# Mutating a minibinder against a Sphingomonadales monooxygenase

A tryptophan stood out on the target surface, its broad indole ring lying beside a helix rich in glycine and alanine. The target was an antibiotic biosynthesis monooxygenase from Sphingomonadales, and the binder was a 75-residue minibinder. Nothing here came from a binding experiment: every structure and outcome was computed.

Target sequence: MAKIVISAQIDLDPAKRDEALRTAQPWIDGALSQPGCIHYDWSADLNNPSRVNVFEEWESEESLAAHFAGPQYAGMLGHIGQSGLIGAVSRKYRVDAEGPVYGDDGKPTEKFG

Starting binder: SEEDERFRERMEAIVESLVNYYREQGGDMDEETIADIIKGAAKAFVIFFPPDGPLDFDELLEAFRDRFEELSEER

Predicted complex (target, then binder):
Amino acid sequence: MAKIVISAQIDLDPAKRDEALRTAQPWIDGALSQPGCIHYDWSADLNNPSRVNVFEEWESEESLAAHFAGPQYAGMLGHIGQSGLIGAVSRKYRVDAEGPVYGDDGKPTEKFG
Amino acid sequence: SEEDERFRERMEAIVESLVNYYREQGGDMDEETIADIIKGAAKAFVIFFPPDGPLDFDELLEAFRDRFEELSEER
């Protein structure tokens, strides 16, 4: 099964963004505990006070589908919706290869394998 | 219409997940708090899945609430 990576940008009312993100911790912890969740990062953008940058990594399409149908996704959706949500852009990627950025020789490489 | 049915199907899936969220709270969440979460979800839904054409938000919110009640009573 191929891993799924998600990159998303969420814009909230800048007066509410920090508190919304601070109080989102229970949903973040909940998502991290769901089977197949590898990463679930919601971060305040230092240079854009409305912006939350989101990075997720899931073991499979099946684990992501369970997350979308599950309580943590729904609870977070409601939370950001009541926290001054302005907009969001998200994109998912099916991973066909992964590897370290730095090879055994300590040099960065764009190659896999 | 097909678009109306897809919109409704997406809404109903989110509401089912909201019922699961509410139940996970184990009775620790009062009615005002879940009502606010439901409204937040409806607001987010419109932004994530903008409808073709005009939307009556009050009607959408009532649909969210009605479906939430239905699913809560089934379990």

On the binder's first helix, I14 rested against target L77, L18 against A74, and Y21 against W27, P71 and G75. Binder S17 hydrogen-bonded to the backbone of target A69, while binder E24 touched P71 and hydrogen-bonded to Q72. On the second helix, I37 met target G78, A44 met L77, I47 met L85, and F48 covered L77, L85 and A88. All mutations were in the binder, each mutant being built on the best design so far.

## Mutant 1: I14T

I14T gave a predicted loss and was dropped. Isoleucine on the first helix had packed against target L77, which threonine only grazed. The smaller, more polar side chain probably covered that leucine less well.

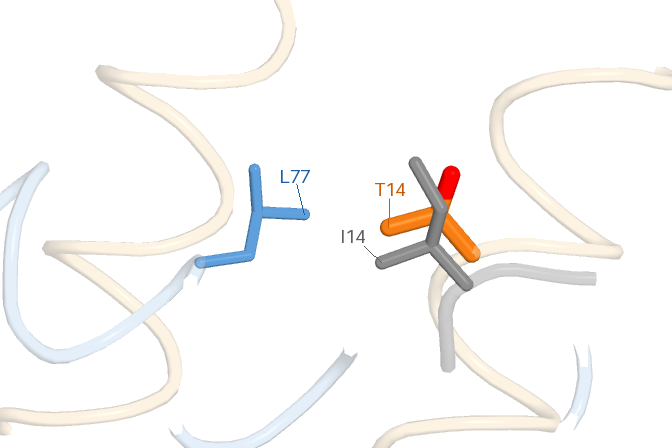
I14T beside target L77, with the old side chain in gray, the new one in orange and the target in blue. Throughout, dashed lines are the polar contacts of just the one model drawn; some don't hold up in repeat predictions, and the text doesn't count them.

## Mutant 2: L18W, D36H

L18W and D36H together were expected to hurt badly. Binder L18 had sat against target A74, and D36 on the second helix had brushed target Q82. The mutant could not be placed reliably on the target, so there were no new contacts to read, and this pair alone did not show which mutation was responsible.

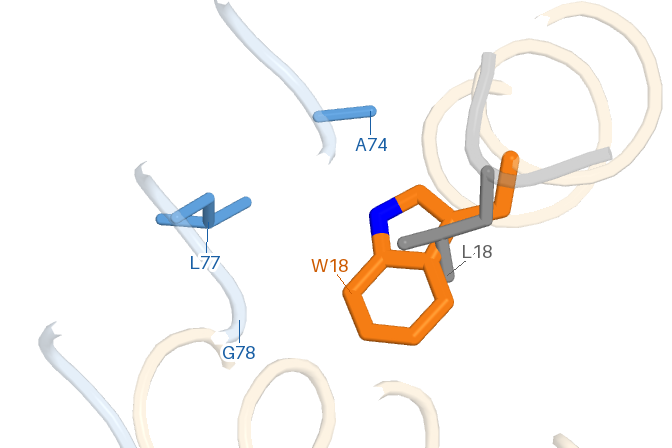
L18W with target A74, L77 and G78.

## Mutant 3: Y21L

Y21L brought a predicted gain and became the best design so far. Leucine kept the tyrosine's contacts with target W27 and P71 but gave up G75, and binder E24 lost its hydrogen bond to target Q72. A compact aliphatic group may have fitted the tryptophan and proline rings better, although the contacts alone did not explain the gain.

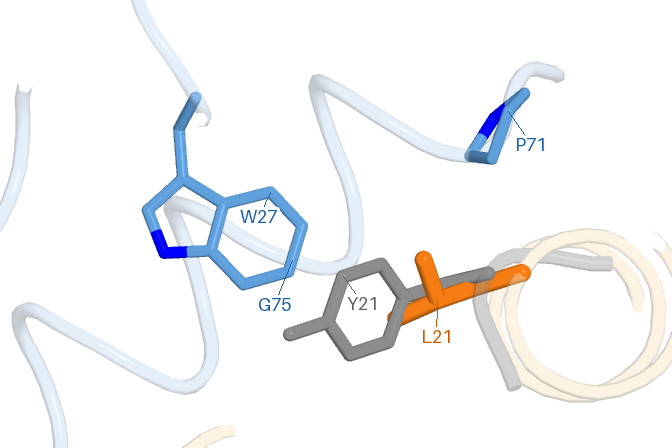
Y21L with target W27, P71 and G75.

## Mutant 4: S17M, D36N, I37K

Combining S17M, D36N and I37K was predicted to be very harmful. In the best design so far, S17 bonded to the backbone of target A69, the backbone of D36 bonded to target Q82, and I37 now leaned on target W27. No trustworthy arrangement emerged for the mutant. Crowding by methionine or a charge beside the indole could have contributed.

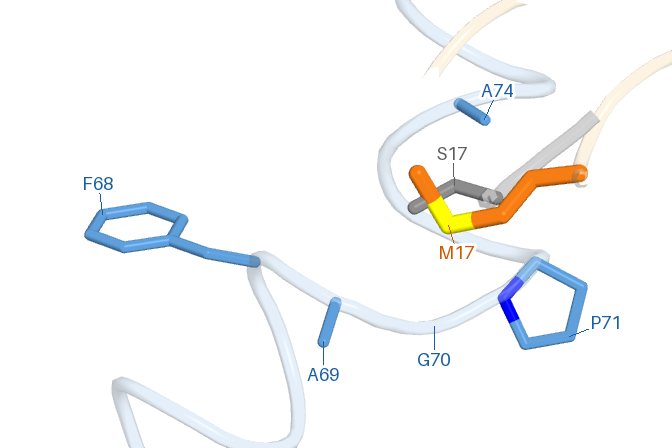
S17M with target F68, A69, G70, P71 and A74.

## Mutant 5: I37D

I37D alone produced a large predicted loss. Aspartate traded the packing against target W27 for a hydrogen bond to Q82, while binder F48 picked up target I80. Apparently neither made up for putting a carboxylate where a hydrophobic side chain had met the tryptophan.

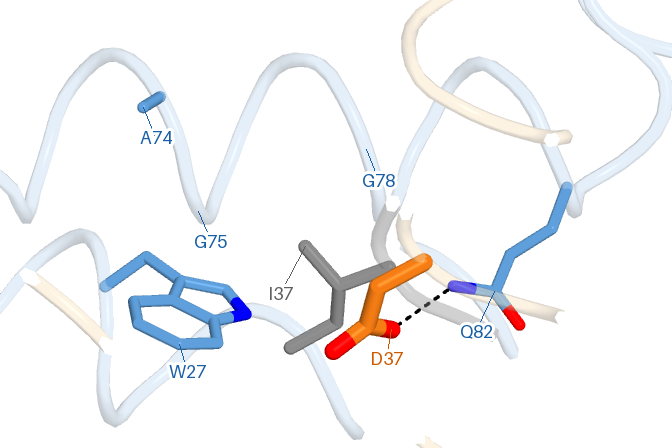
I37D with target W27, A74, G75, G78 and Q82.

## Mutant 6: L21A

L21A was expected to hurt considerably. Alanine still touched target P71 but no longer reached W27, so leucine stayed. As with I37D, the result suggested that nonpolar contact with the tryptophan mattered.

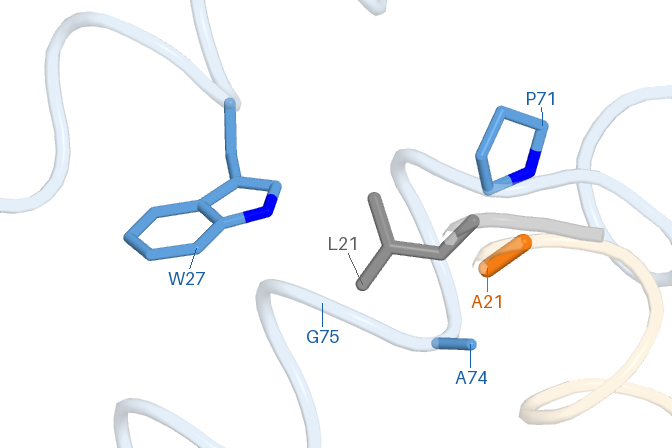
L21A with target W27, P71, A74 and G75.

## Mutant 7: F48Y

F48Y was predicted to be harmless, but offered no gain and was not kept. Tyrosine lay against target L77, L85 and A88, just as phenylalanine had. This end of the second helix seemed to have room for the added hydroxyl.

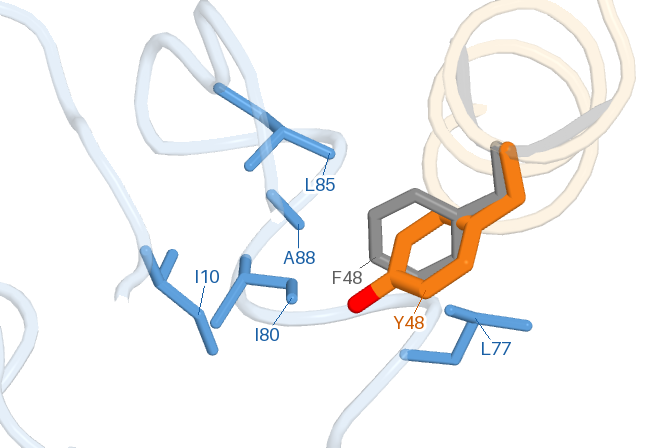
F48Y with target I10, L77, I80, L85 and A88.

## Mutant 8: A41S, I47M

Pairing A41S with I47M led to a large predicted loss. On the second helix, A41 had skimmed target L77 and G78, and serine also skimmed A74. Methionine kept the isoleucine's contacts with target L85 and I86 and added G87. These contacts did not explain the loss, though a hydroxyl in nonpolar surroundings or a more flexible side chain might have been costly.

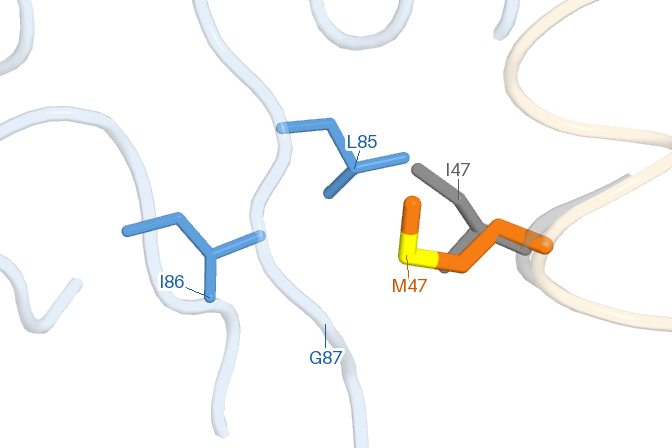
I47M with target L85, I86 and G87.

## Mutant 9: D36N, I37M

D36N with I37M was predicted to be about neutral, and neither was carried forward. The backbone hydrogen bond from position 36 to target Q82 faded to a light touch. Methionine held on to target W27 and also reached G75 and G78, while binder F48 gained target I80. This fitted the idea that position 37 could accept another hydrophobic residue that reached the indole.

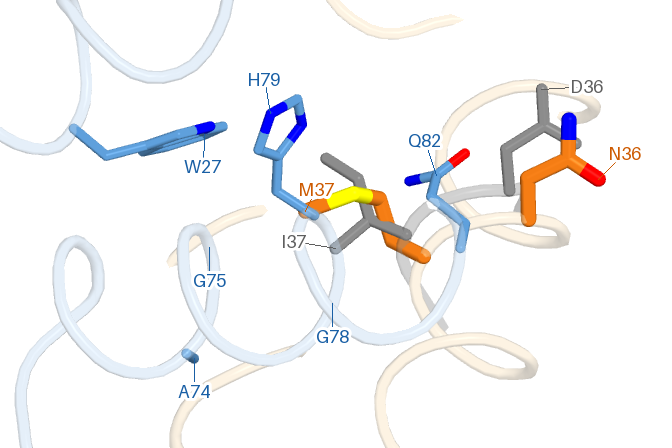
I37M and D36N with target W27, G75, G78 and Q82.

## Mutant 10: L18W

On its own, L18W was predicted to be severely harmful. Leucine had fitted against target A74, whereas the tryptophan mutant had no dependable binding position. The ring was probably too bulky for such a close approach to the target helix, which would have been enough to account for mutant 2.

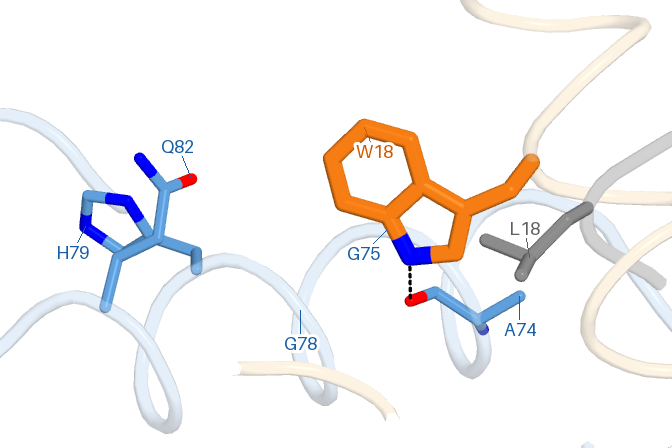
L18W with target A74, G75, G78, H79 and Q82.

## Mutant 11: D36N, K43R

D36N and K43R were expected neither to help nor to hurt, and the best design so far stood. Position 36 again lost its backbone hydrogen bond to target Q82. Further along the second helix, lysine had rested on target G81, which arginine only brushed. Neither original contact appeared essential.

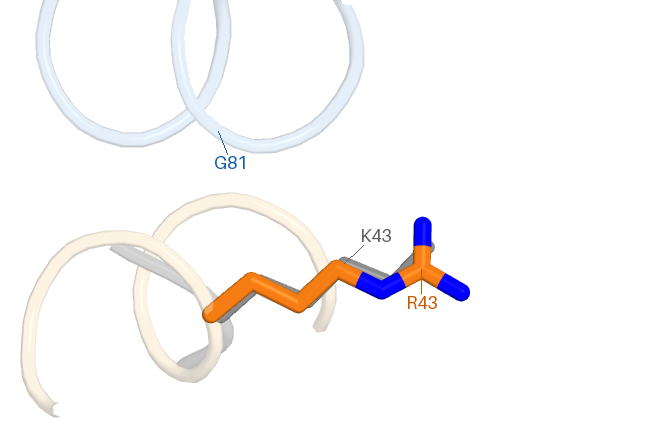
K43R with target G81.

## Mutant 12: A41T

A41T came with a large predicted loss. Like alanine, threonine lightly touched target L77 and G78, and it also grazed A74, but binder F48 came away from target L85. The branched, polar side chain may have nudged the second helix out of place. Together with mutant 8, this hinted that a hydroxyl or extra bulk was unwelcome here.

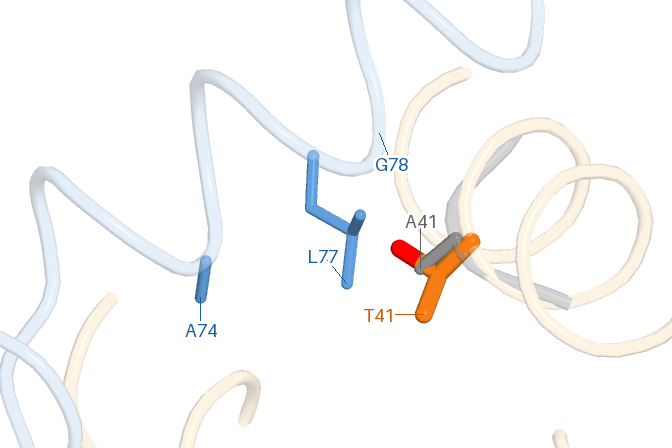
A41T with target A74, L77 and G78.

## Mutant 13: N20E, D36N, K43R

N20E, D36N and K43R together were predicted to be helpful, and all three joined Y21L in the best design so far. On the first helix, N20 had only skimmed target A69 and P71, whereas glutamate settled against P71. Binder N36 and R43 made only light contact with target Q82 and G81, respectively, and binder I47 lost target I86.

Because the other two mutations had been neutral in mutant 11, the gain pointed to N20E, at least in their company. Glutamate's extra methylene may have supplied the reach to lie against the proline ring.

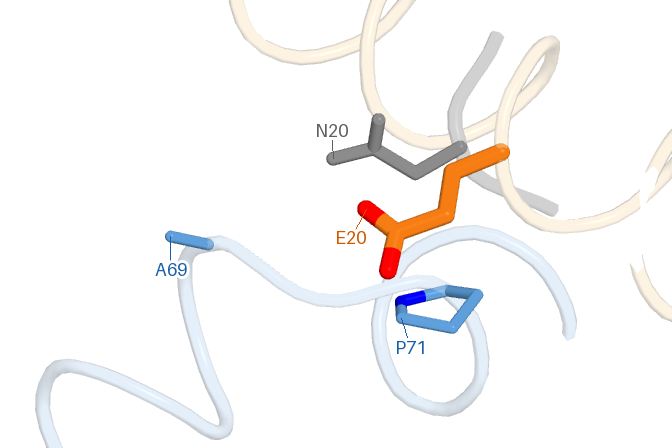
N20E with target A69 and P71.

## Mutant 14: A13I, I37A, F49H

A13I, I37A and F49H added up to a large predicted loss. Positions 13, on the first helix, and 49, in a loop, had lacked steady target contacts; now isoleucine met target A69 and histidine grazed Y73. Alanine at 37 lost target W27 and only brushed G78 and Q82.

The rest of the interface shifted too. Binder S17 gained a hydrogen bond to the backbone of target G70, I47 reached G87, and F48 exchanged L85 for I80, while binder L21 left both W27 and P71. Uncovering the tryptophan was a plausible cause, but no single mutation could be blamed.

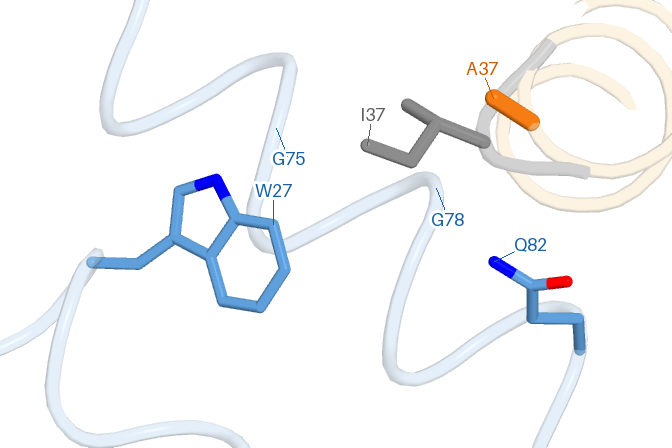
I37A with target W27, G75, G78 and Q82.

## Mutant 15: L21N, I37L

L21N plus I37L was expected to hurt greatly. Asparagine stayed against target P71 and hydrogen-bonded to its backbone, and leucine at 37 lay on target G78, but both positions lost W27. Binder E24 regained its bond to target Q72, and binder F48 met target I80. Once again, added hydrogen bonds seemed a poor substitute for covering the indole.

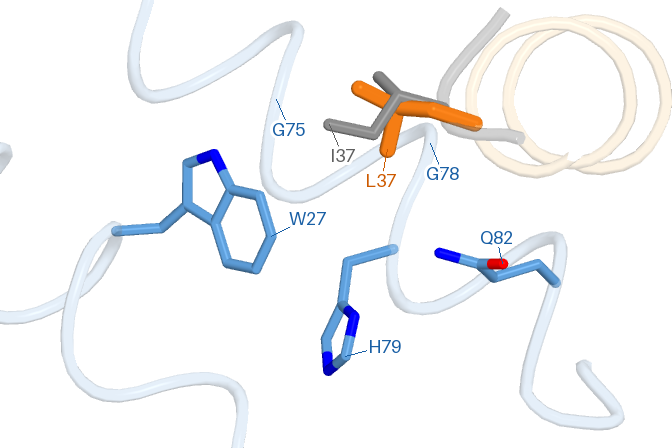
I37L with target W27, G75, G78, H79 and Q82.

## Mutant 16: S17G, F48L

S17G with F48L yielded a predicted gain, and both were kept. Glycine gave up the serine's hydrogen bond to the backbone of target A69 and lightly touched A69, G70, P71 and A74. Leucine at 48 retained target L85 and A88 and exchanged L77 for G87. Smaller residues may have let the binder's helices seat more comfortably, but neither mutation was tested alone.

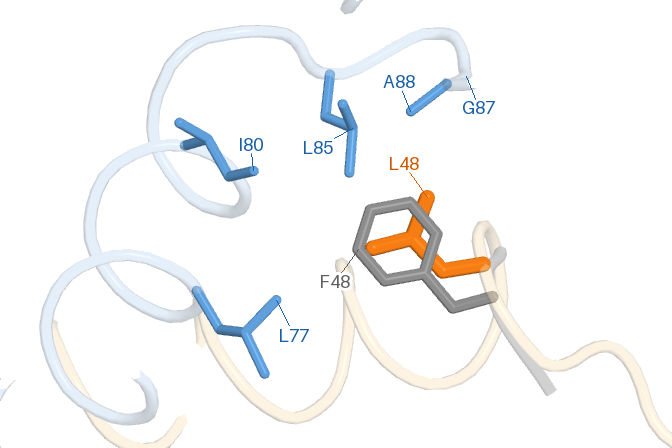
F48L with target L77, I80, L85, G87 and A88.

## The resulting design

Mutant 16 was the best overall, carrying S17G, N20E, Y21L, D36N, K43R and F48L. It represented a large predicted gain over the start, and its interface was modelled with confidence.

Final binder: SEEDERFRERMEAIVEGLVELYREQGGDMDEETIANIIKGAARAFVILFPPDGPLDFDELLEAFRDRFEELSEER

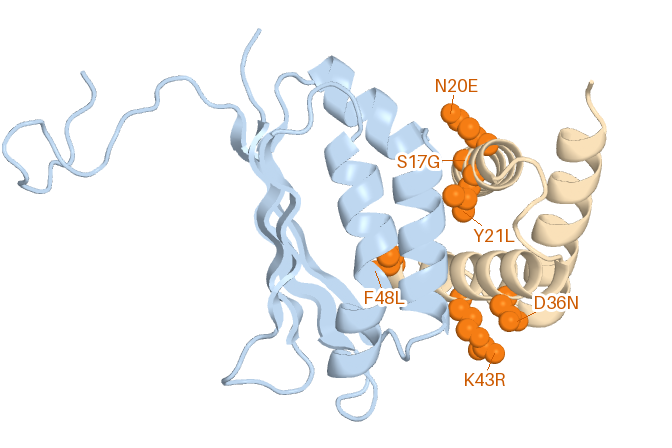
The final complex, with the target in pale blue, the binder in pale orange and side chains that differ from the start as orange spheres.

## What the target wants from a binder

The predictions favored hydrophobic cover for target W27 from both binder helices: leucine at 21 and isoleucine at 37, where methionine was tolerated alongside D36N. Binder E20, L21 and E24 gathered around target P71, with glutamate preferred to asparagine at 20. Along the target helix, binder L18 met A74, while I14 and A44 met L77. Binder I47 and L48 extended this nonpolar surface over target L85, with L48 also reaching G87 and A88. Leucine at 48 and glycine at 17 were favored as a pair.

The predictions argued against tryptophan at 18, threonine at 14 or 41, and short or polar replacements at 21 and 37. Above all, they favored keeping medium-sized nonpolar side chains against target W27 over trading that contact for hydrogen bonds.